Client: A methionine follows three consecutive glycines in a loop of my target, the nucleoid-associated protein H7062_09105 from Planctomycetota. What does an antibody Fv need to bind around it?

The target is: MFKELSQLASLMKQAQGMSGKMQEMKDRMAALRSEGQAGGGMVTVEVNGQMKVVSCRIDPALMQSGDREMLEELVCAATNQALDKIRETQMNEMQKLTGGMNIPGLGAAFAGMGLGGE

The starting Fv is: VH: EVQLVQSGAEVKKPGASVKVSCKASGYTFTRIGIHWVRQAPGQGLEWIGGIIPSRGLAFYRRKFQGRVTMTADTSTSTVYMELSSLRSEDTAVYYCARDPSVDVPGLAYWGQGTLVTVSS VL: DVQVTQSPSSLSASVGDRVTITCRSSQSLQSPTRTQFFSWYLHKPGKAPQLLIYEASKRASGVPDRFSGSGSGTDFTLTISSLQPEDFATYYCQQHEGPQITFGQGTKVEIK

Predicted complex (target, then binder):
């Protein structure tokens, strides 16, 4: 009877510990930043570790050119570069939090937080 | 196998203009910009400006605004830099370099350099 | 315009020495993402500049492990852990802010 209650308490404590780690990971991902550029810096896009775009800067010379198709292309390219860079940063940050351990279900949880890649 | 091949050395008099070419190969020329950088004798590297070839969109260091013109010929994958009203202090080796792309941050690909000598 | 100040302007060193070169930007690169556009180059007479370090700390392809970069914000450092005969050259830092490129004035590393 007491042994069963002790096991239940231990499982609940483990679950609370996992929830704390997931919240810490979410907060750390939101603070991460990467920046992508295209067209020699004519377009610069900044993203965070939750895969949200936080800024987009377009050089006035590009705007004055009137070339809509180039602008669209450079925005896409800069955004993809930013996303590629942040994915590497996310993986490194995830390894720090988990100590490099393989935790069952963690990949699916990170996918639900908008963490892309493998 | 990105290559940037520049035109040959030039000797000019003060007040003239010089036009240096940079022929690109091994990548999609129209979308990735080309920068121009020079080094005068005894001086450091100095950025002049750059161009995105697809629309001839050029941007220049303020110091050179009004004296420099950059153009591109997409049919030959070649950019040009023309510097006018030459002075003796414009004597330098002029380099073209490929703009940082999505794949290669930093100026990893450079032309061989073109010596421009301005003397009376 | 952004200015990047390199220190020292020149130094004398022997093969095997540890060499440290610093750069300071006149504009803050306080966002960590802006350090991603800070680079180091090696330049020898008669040759094109060679990219050594990009994104402040990442070695370019083919660059030996003795070269390392560090820094963020306004202060950046290039370290050569054990100077080799081929390393006697002029070194430049470079900031890339939007389409604008700024080089430091250079550090000439000479044989003692």
């Amino acid at each position: 009877m007491f042994k069963e209650l002790s096991q239940l308490a231990s499982l609940m404590k483990q679950a609370q510990g996992m929830s704390g780690k997931m919240q810490e990971m979410k907060d750390r991902m939101a603070a991460l930043r990467s920046e992508g550029q295209a067209g020699g810096g004519m377009v610069t896009v900044e993203v965070n570790g939750q895969m949200k775009v936080v800024s987009c800067r377009i050089d006035p010379a590009l705007m004055q050119s009137g070339d809509r198709e180039m602008l669209e292309e450079l925005v896409c390219a800069a955004t993809n570069q930013a996303l590629d860079k942040i994915r590497e940063t996310q993986m490194n940050e995830m390894q720090k939090l988990t100590g490099g351990m393989n935790i069952p279900g963690l990949g699916a949880a990170f996918a639900g937080m908008g963490l892309g890649g493998e | 196998e990105v290559q940037l091949v520049q035109s040959g050395a030039e000797v000019k008099k003060p007040g003239a203009s010089v036009k240096v070419s940079c022929k690109a190969s091994g990548y999609t020329f129209t979308r990735i910009g080309i920068h121009w950088v020079r080094q005068a004798p005894g001086q450091g590297l100095e950025w002049i400006g750059g161009i995105i070839p697809s629309r001839g969109l050029a941007f220049y260091r303020r110091k050179f605004q009004g004296r420099v013109t950059m153009t591109a010929d997409t049919s030959t994958s070649t950019v040009y830099m023309e510097l006018s009203s030459l002075r003796s202090e414009d004597t330098a080796v002029y380099y073209c370099a490929r703009d940082p792309s999505v794949d290669v941050p930093g100026l990893a690909y450079w032309g061989q350099g073109t010596l421009v000598t301005v003397s009376s | 315009d952004v200015q990047v100040t390199q220190s020292p302007s020149s130094l004398s060193a022997s093969v095997g020495d540890r060499v440290t070169i610093t750069c300071r930007s006149s504009q803050s690169l306080q966002s960590p993402t802006r350090t991603q556009f800070f680079s180091w180059y090696l330049h020898k007479p008669g040759k094109a500049p060679q990219l050594l370090i990009y994104e402040a700390s990442k070695r370019a392809s083919g660059v030996p492990d003795r070269f390392s970069g560090s820094g963020s914000g306004t202060d950046f450092t290039l370290t050569i852990s054990s100077l080799q005969p081929e390393d006697f050259a002029t070194y430049y830092c470079q900031q890339h802010e939007g389409p604008q490129i700024t080089f430091g004035q250079g550090t000439k590393v000479e044989i003692k």

Consultant: We can compare variants round by round, each against the best design so far, which I call the template. However plausible they look, all the structures and binding effects here are computed rather than measured. Residues are numbered sequentially along each chain, not by an antibody scheme.

Client: Start with heavy-chain P105L. Is it affinity-enhancing, affinity-reducing or neutral?

Consultant: Affinity-enhancing, by prediction. The starting Fv cannot be placed on the target with confidence, so Pro105 has no contacts to compare. In the variant, Leu105 in CDR-H3 rests against the target's Gln37 and Gly40. Glycine leaves its backbone exposed, and leucine may cover that surface well, although removing proline could also free the antibody loop to adjust. This variant becomes the template.

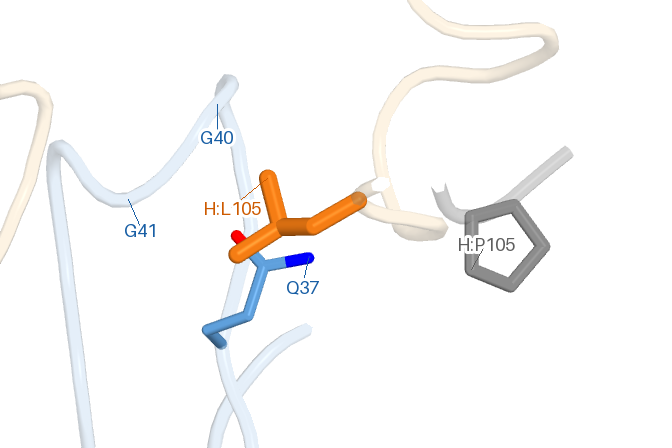
Heavy-chain P105L, with the old side chain in gray, the new one in orange, and target Gln37, Gly40 and Gly41 in blue. Dashes in these pictures mark polar contacts in a single prediction; only those that persist from model to model count as bonds in the text.

Client: Does the light-chain G98D variant hold on to the target more tightly?

Consultant: Seemingly not; its predicted grip loosens greatly. Gly98 in CDR-L3 just grazes the target's Gly40 and Gly41, and with aspartate there is no longer a reliable binding arrangement. My inference is that such a close approach leaves little room for a side chain, especially a charged one. The template keeps glycine.

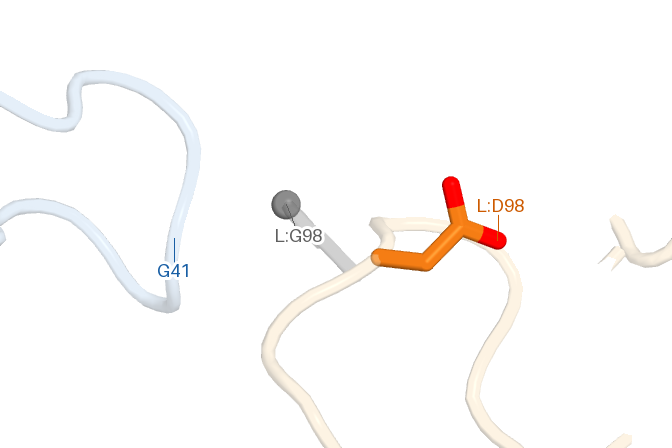
Light-chain G98D, shown with target Gly41.

Client: Does heavy-chain D99H weaken or strengthen the grip?

Consultant: Neither; the computed grip is essentially unchanged. Both residues at this CDR-H3 position only brush the target's Gly40. Other heavy-chain contacts shift: Arg55, for example, gains a salt bridge to target Glu73, while Val102 loses its backbone hydrogen bond to target Gly39. The gains and losses may cancel, and Asp99 stays.

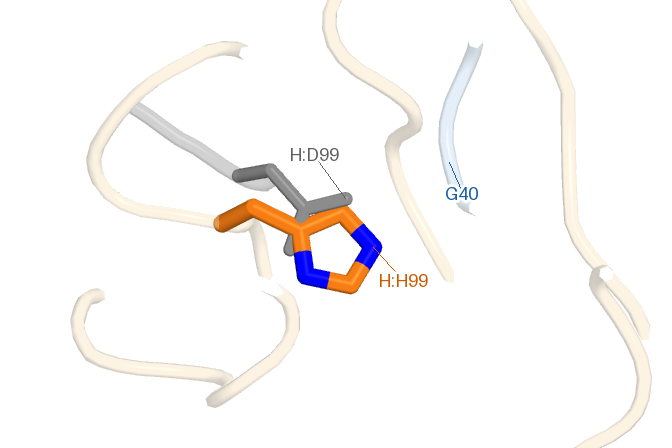
Heavy-chain D99H beside target Gly40.

Client: Would light-chain R34Y compromise the hold?

Consultant: Unlikely; the hold is expected to stay about the same. Arg34 in CDR-L1 lies against the target's Glu35 and forms salt bridges with it and Glu46. Tyrosine trades these for a hydrogen bond to target Arg57, and light-chain Pro99 settles against target Gly41. The salt bridges seem replaceable, perhaps because water competes for exposed charges. The mutation is not kept.

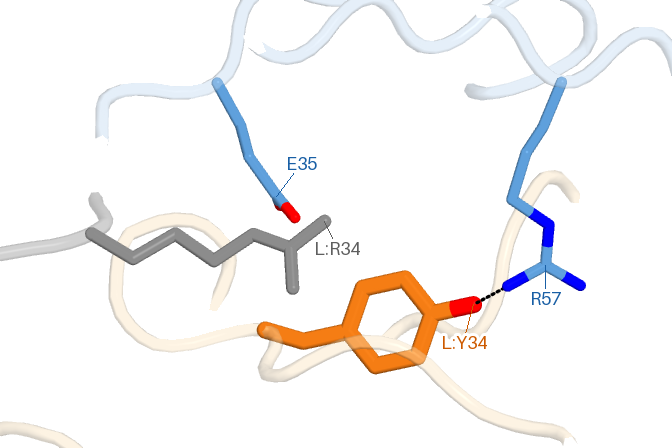
Light-chain R34Y with target Glu35 and Arg57.

Client: Does heavy-chain D103T represent an improvement in binding?

Consultant: Yes, a predicted improvement. Asp103 in CDR-H3 makes backbone hydrogen bonds to the target's Gln37 and Gln81. Threonine preserves them and adds packing against Ala77 and Gln81 on the target helix, while neighbouring heavy-chain Val102 meets target Ala38. A neutral side chain with a methyl group probably suits this patch better than a carboxylate, which is costly to take out of water. Thr103 joins the template.

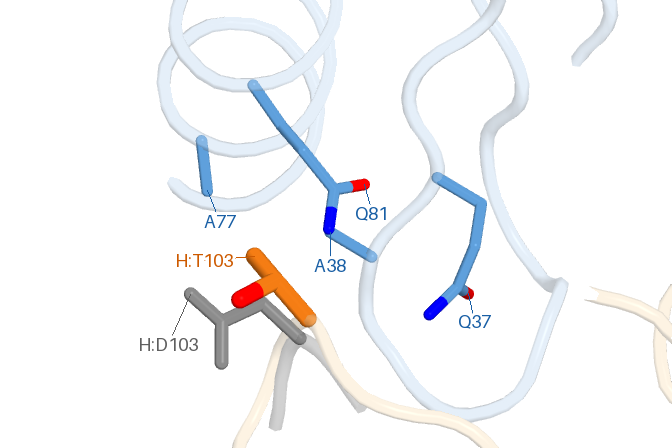
Heavy-chain D103T among target Gln37, Ala38, Ala77 and Gln81.

Client: How would you categorise light-chain F37Y?

Consultant: As affinity-reducing, in the predictions. Phe37 in CDR-L1 leans on the target's Gln37. Tyrosine does too, and also packs against and hydrogen-bonds to target Glu35. However, light-chain Lys58 now comes close to target Lys85. Repulsion between those positive charges, or the cost of partly burying a hydroxyl, may outweigh the new bond. Phenylalanine remains.

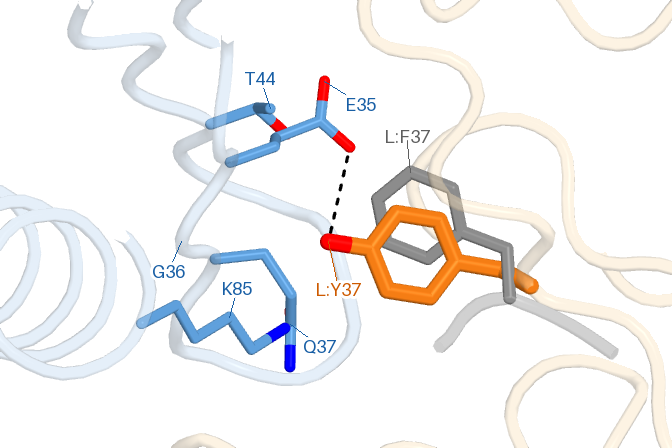
Light-chain F37Y with nearby target residues, including Glu35, Gln37 and Lys85.

Client: Does light-chain H96W give a tighter hold?

Consultant: Seemingly not; the modelled grip loosens. His96 in CDR-L3 hardly reaches the target's Gly40, whereas tryptophan presses against it and hydrogen-bonds to its backbone. Meanwhile, heavy-chain Val102 loses contact with target Ala38. The large ring may nudge the glycine loop out of its best fit, so the template keeps histidine.

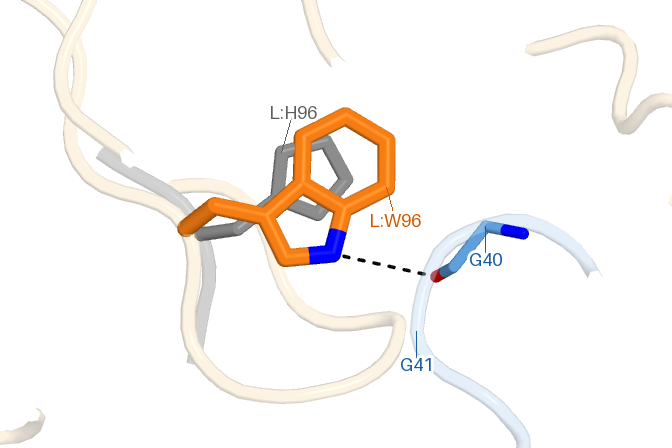
Light-chain H96W next to target Gly40 and Gly41.

Client: Which way does light-chain E55D move the grip, if at all?

Consultant: It is predicted to weaken it. Glu55 in CDR-L2 has only glancing contact with the target's Lys85 at this stage, and aspartate forms a salt bridge there. But heavy-chain Arg31 comes away from target Met70, and heavy-chain Val102 from target Ala38. Possibly the shorter acid reaches its partner at the expense of packing elsewhere. Glu55 stays.

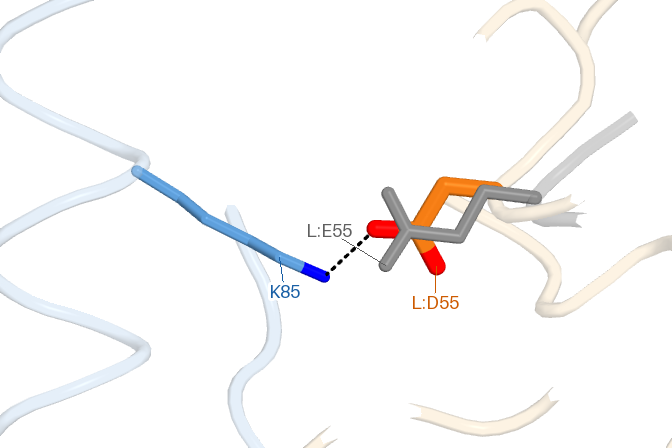
Light-chain E55D and target Lys85.

Client: Is heavy-chain R31Y likely to compromise the hold?

Consultant: Unlikely; the hold is expected to tighten. Arg31 in CDR-H1 forms salt bridges with the target's Asp67 and Glu73 and lies against Met70 and Leu74. Tyrosine gives up the bridges, but packs along Met70, Glu73 and Leu74 and hydrogen-bonds to Glu73. An aromatic ring plausibly fits this greasy helical face better, with its hydroxyl serving the nearby acid. The contact between heavy-chain Val102 and target Ala38 disappears here too, so losing it need not be harmful. Tyr31 is carried forward.

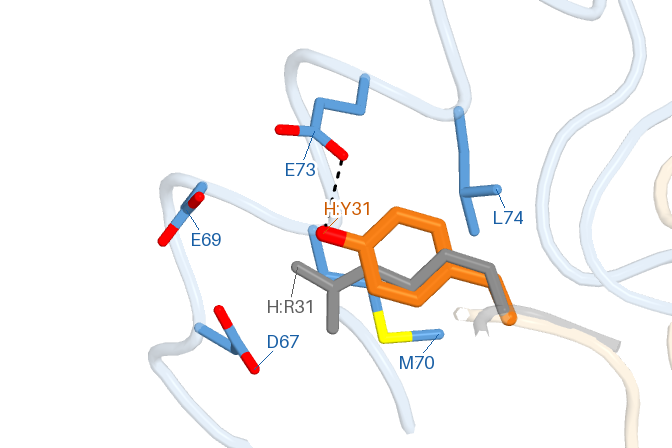
Heavy-chain R31Y with target Asp67, Glu69, Met70, Glu73 and Leu74.

Client: Is light-chain E97D an improvement?

Consultant: No; computed binding is neither better nor worse. Neither acid at this CDR-L3 position keeps up any contact with the target, so shortening the side chain presumably matters little. The template is unchanged.

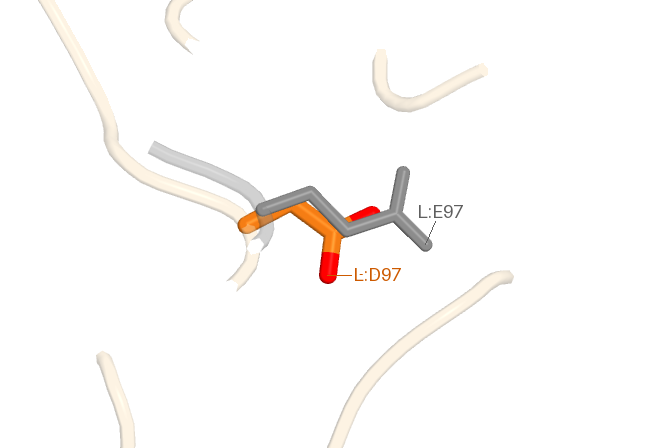
Light-chain E97D, with no target residue near enough to draw.

Client: Into which category does light-chain H96Q fall?

Consultant: Affinity-neutral, as modelled. Glutamine replaces histidine's faint touch on the target's Gly40 with a hydrogen bond to its backbone. Heavy-chain Ile52 gains packing against target Gly39, while light-chain Gln36 loses a hydrogen bond to target Lys85. Both glutamine and tryptophan bond to Gly40 without a net benefit, which suggests that bulk is what sets tryptophan back. His96 stays.

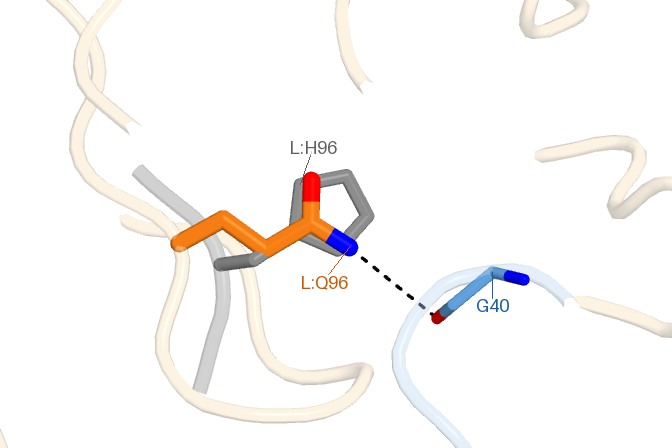
Light-chain H96Q beside target Gly40.

Client: Does the heavy-chain L57M variant hold on more tightly?

Consultant: Seemingly not; the predicted grip loosens sharply. Leu57 in CDR-H2 nestles among the target's Met42, the methionine you mention, and Leu62 and Met70. The replacement touches the same residues, so the contacts do not explain the drop. Branched leucine may fill this hydrophobic patch more snugly than a flexible, unbranched chain, but that is conjecture. The template retains leucine.

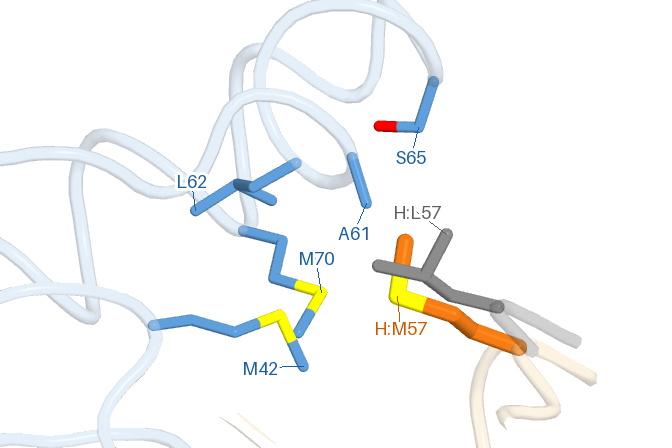
Heavy-chain L57M among target Met42, Ala61, Leu62, Ser65 and Met70.

Client: Does heavy-chain G33V weaken the grip or strengthen it?

Consultant: It strengthens it, by prediction. Gly33 in CDR-H1 has no lasting contact with the target, and valine only skims the target's Gly39 and Gly40. Heavy-chain Ile52 also parts from target Met42, and light-chain Gln36 loses its hydrogen bond to target Lys85. These changes hardly account for a gain; valine might fill a small gap or stiffen its own loop. Val33 enters the template.

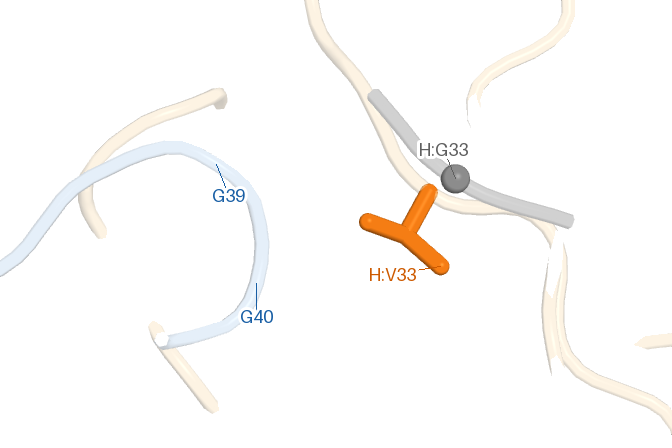
Heavy-chain G33V with target Gly39 and Gly40.

Client: Would the hold suffer with light-chain T35Y?

Consultant: Unlikely; the modelled hold stays much the same. Thr35 in CDR-L1 is just within reach of the target's Glu35, and tyrosine finds no consistent partner. The ring probably lies outside the interface, and the mutation is left out.

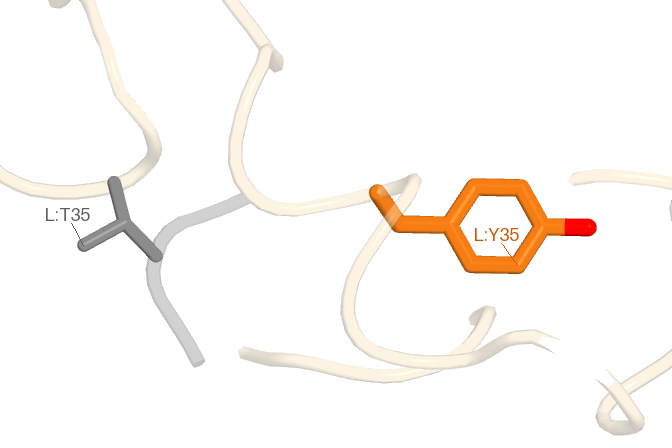
Light-chain T35Y, with no target residue close enough to show.

Client: Does heavy-chain V104T improve binding?

Consultant: No; predicted binding is about level. Val104 in CDR-H3 lightly touches the target's Gln37 and Gln81, and the similarly shaped threonine brushes only Gln37. With so little contact, exchanging a methyl for a hydroxyl seems unimportant. Valine stays.

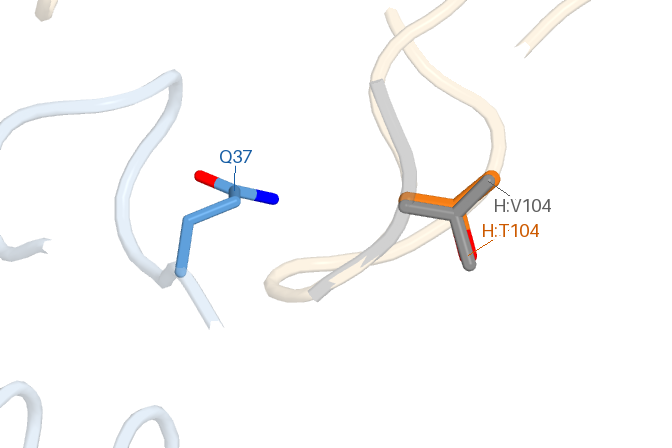
Heavy-chain V104T near target Gln37.

Client: Which design comes out best overall?

Consultant: The one combining heavy-chain P105L, D103T, R31Y and G33V with the unchanged light chain. It is predicted to bind far better than the starting Fv, with a confidently modelled interface.

Its sequence is: VH: EVQLVQSGAEVKKPGASVKVSCKASGYTFTYIVIHWVRQAPGQGLEWIGGIIPSRGLAFYRRKFQGRVTMTADTSTSTVYMELSSLRSEDTAVYYCARDPSVTVLGLAYWGQGTLVTVSS VL: DVQVTQSPSSLSASVGDRVTITCRSSQSLQSPTRTQFFSWYLHKPGKAPQLLIYEASKRASGVPDRFSGSGSGTDFTLTISSLQPEDFATYYCQQHEGPQITFGQGTKVEIK

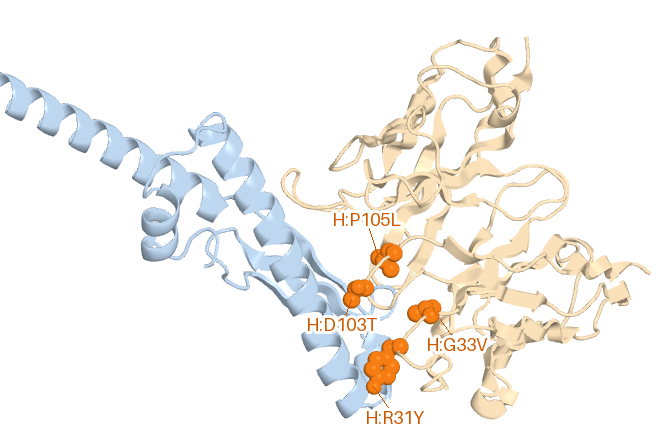
The whole complex, with the target in pale blue, the binder in pale orange, and the side chains from heavy-chain R31Y, G33V, D103T and P105L as orange spheres.

Client: So what does this target want from a binder?

Consultant: The predictions favor well-fitted hydrophobic side chains over the target's Met42, Leu62, Met70 and Leu74. Heavy-chain Tyr31 and Leu57 supply these, supported by Ile52 and Phe59. Around the target's Gln37 and glycine loop, they favor uncharged residues: heavy-chain Leu105 and Val33, and light-chain Phe37, Gly98 and Pro99. Heavy-chain Val102 and Thr103 add backbone hydrogen bonds, with the threonine also covering target Ala77. Salt bridges complete the modelled interface, from heavy-chain Arg55 to target Asp67 and Glu69, and from light-chain Glu55 to target Lys85.

They argue most strongly against aspartate at light-chain 98 and methionine at heavy-chain 57, and also against light-chain Trp96, Tyr37 and Asp55. Each of those last three adds a hydrogen bond or salt bridge yet lowers predicted affinity, so a new polar contact seems worth having only when the surrounding fit survives.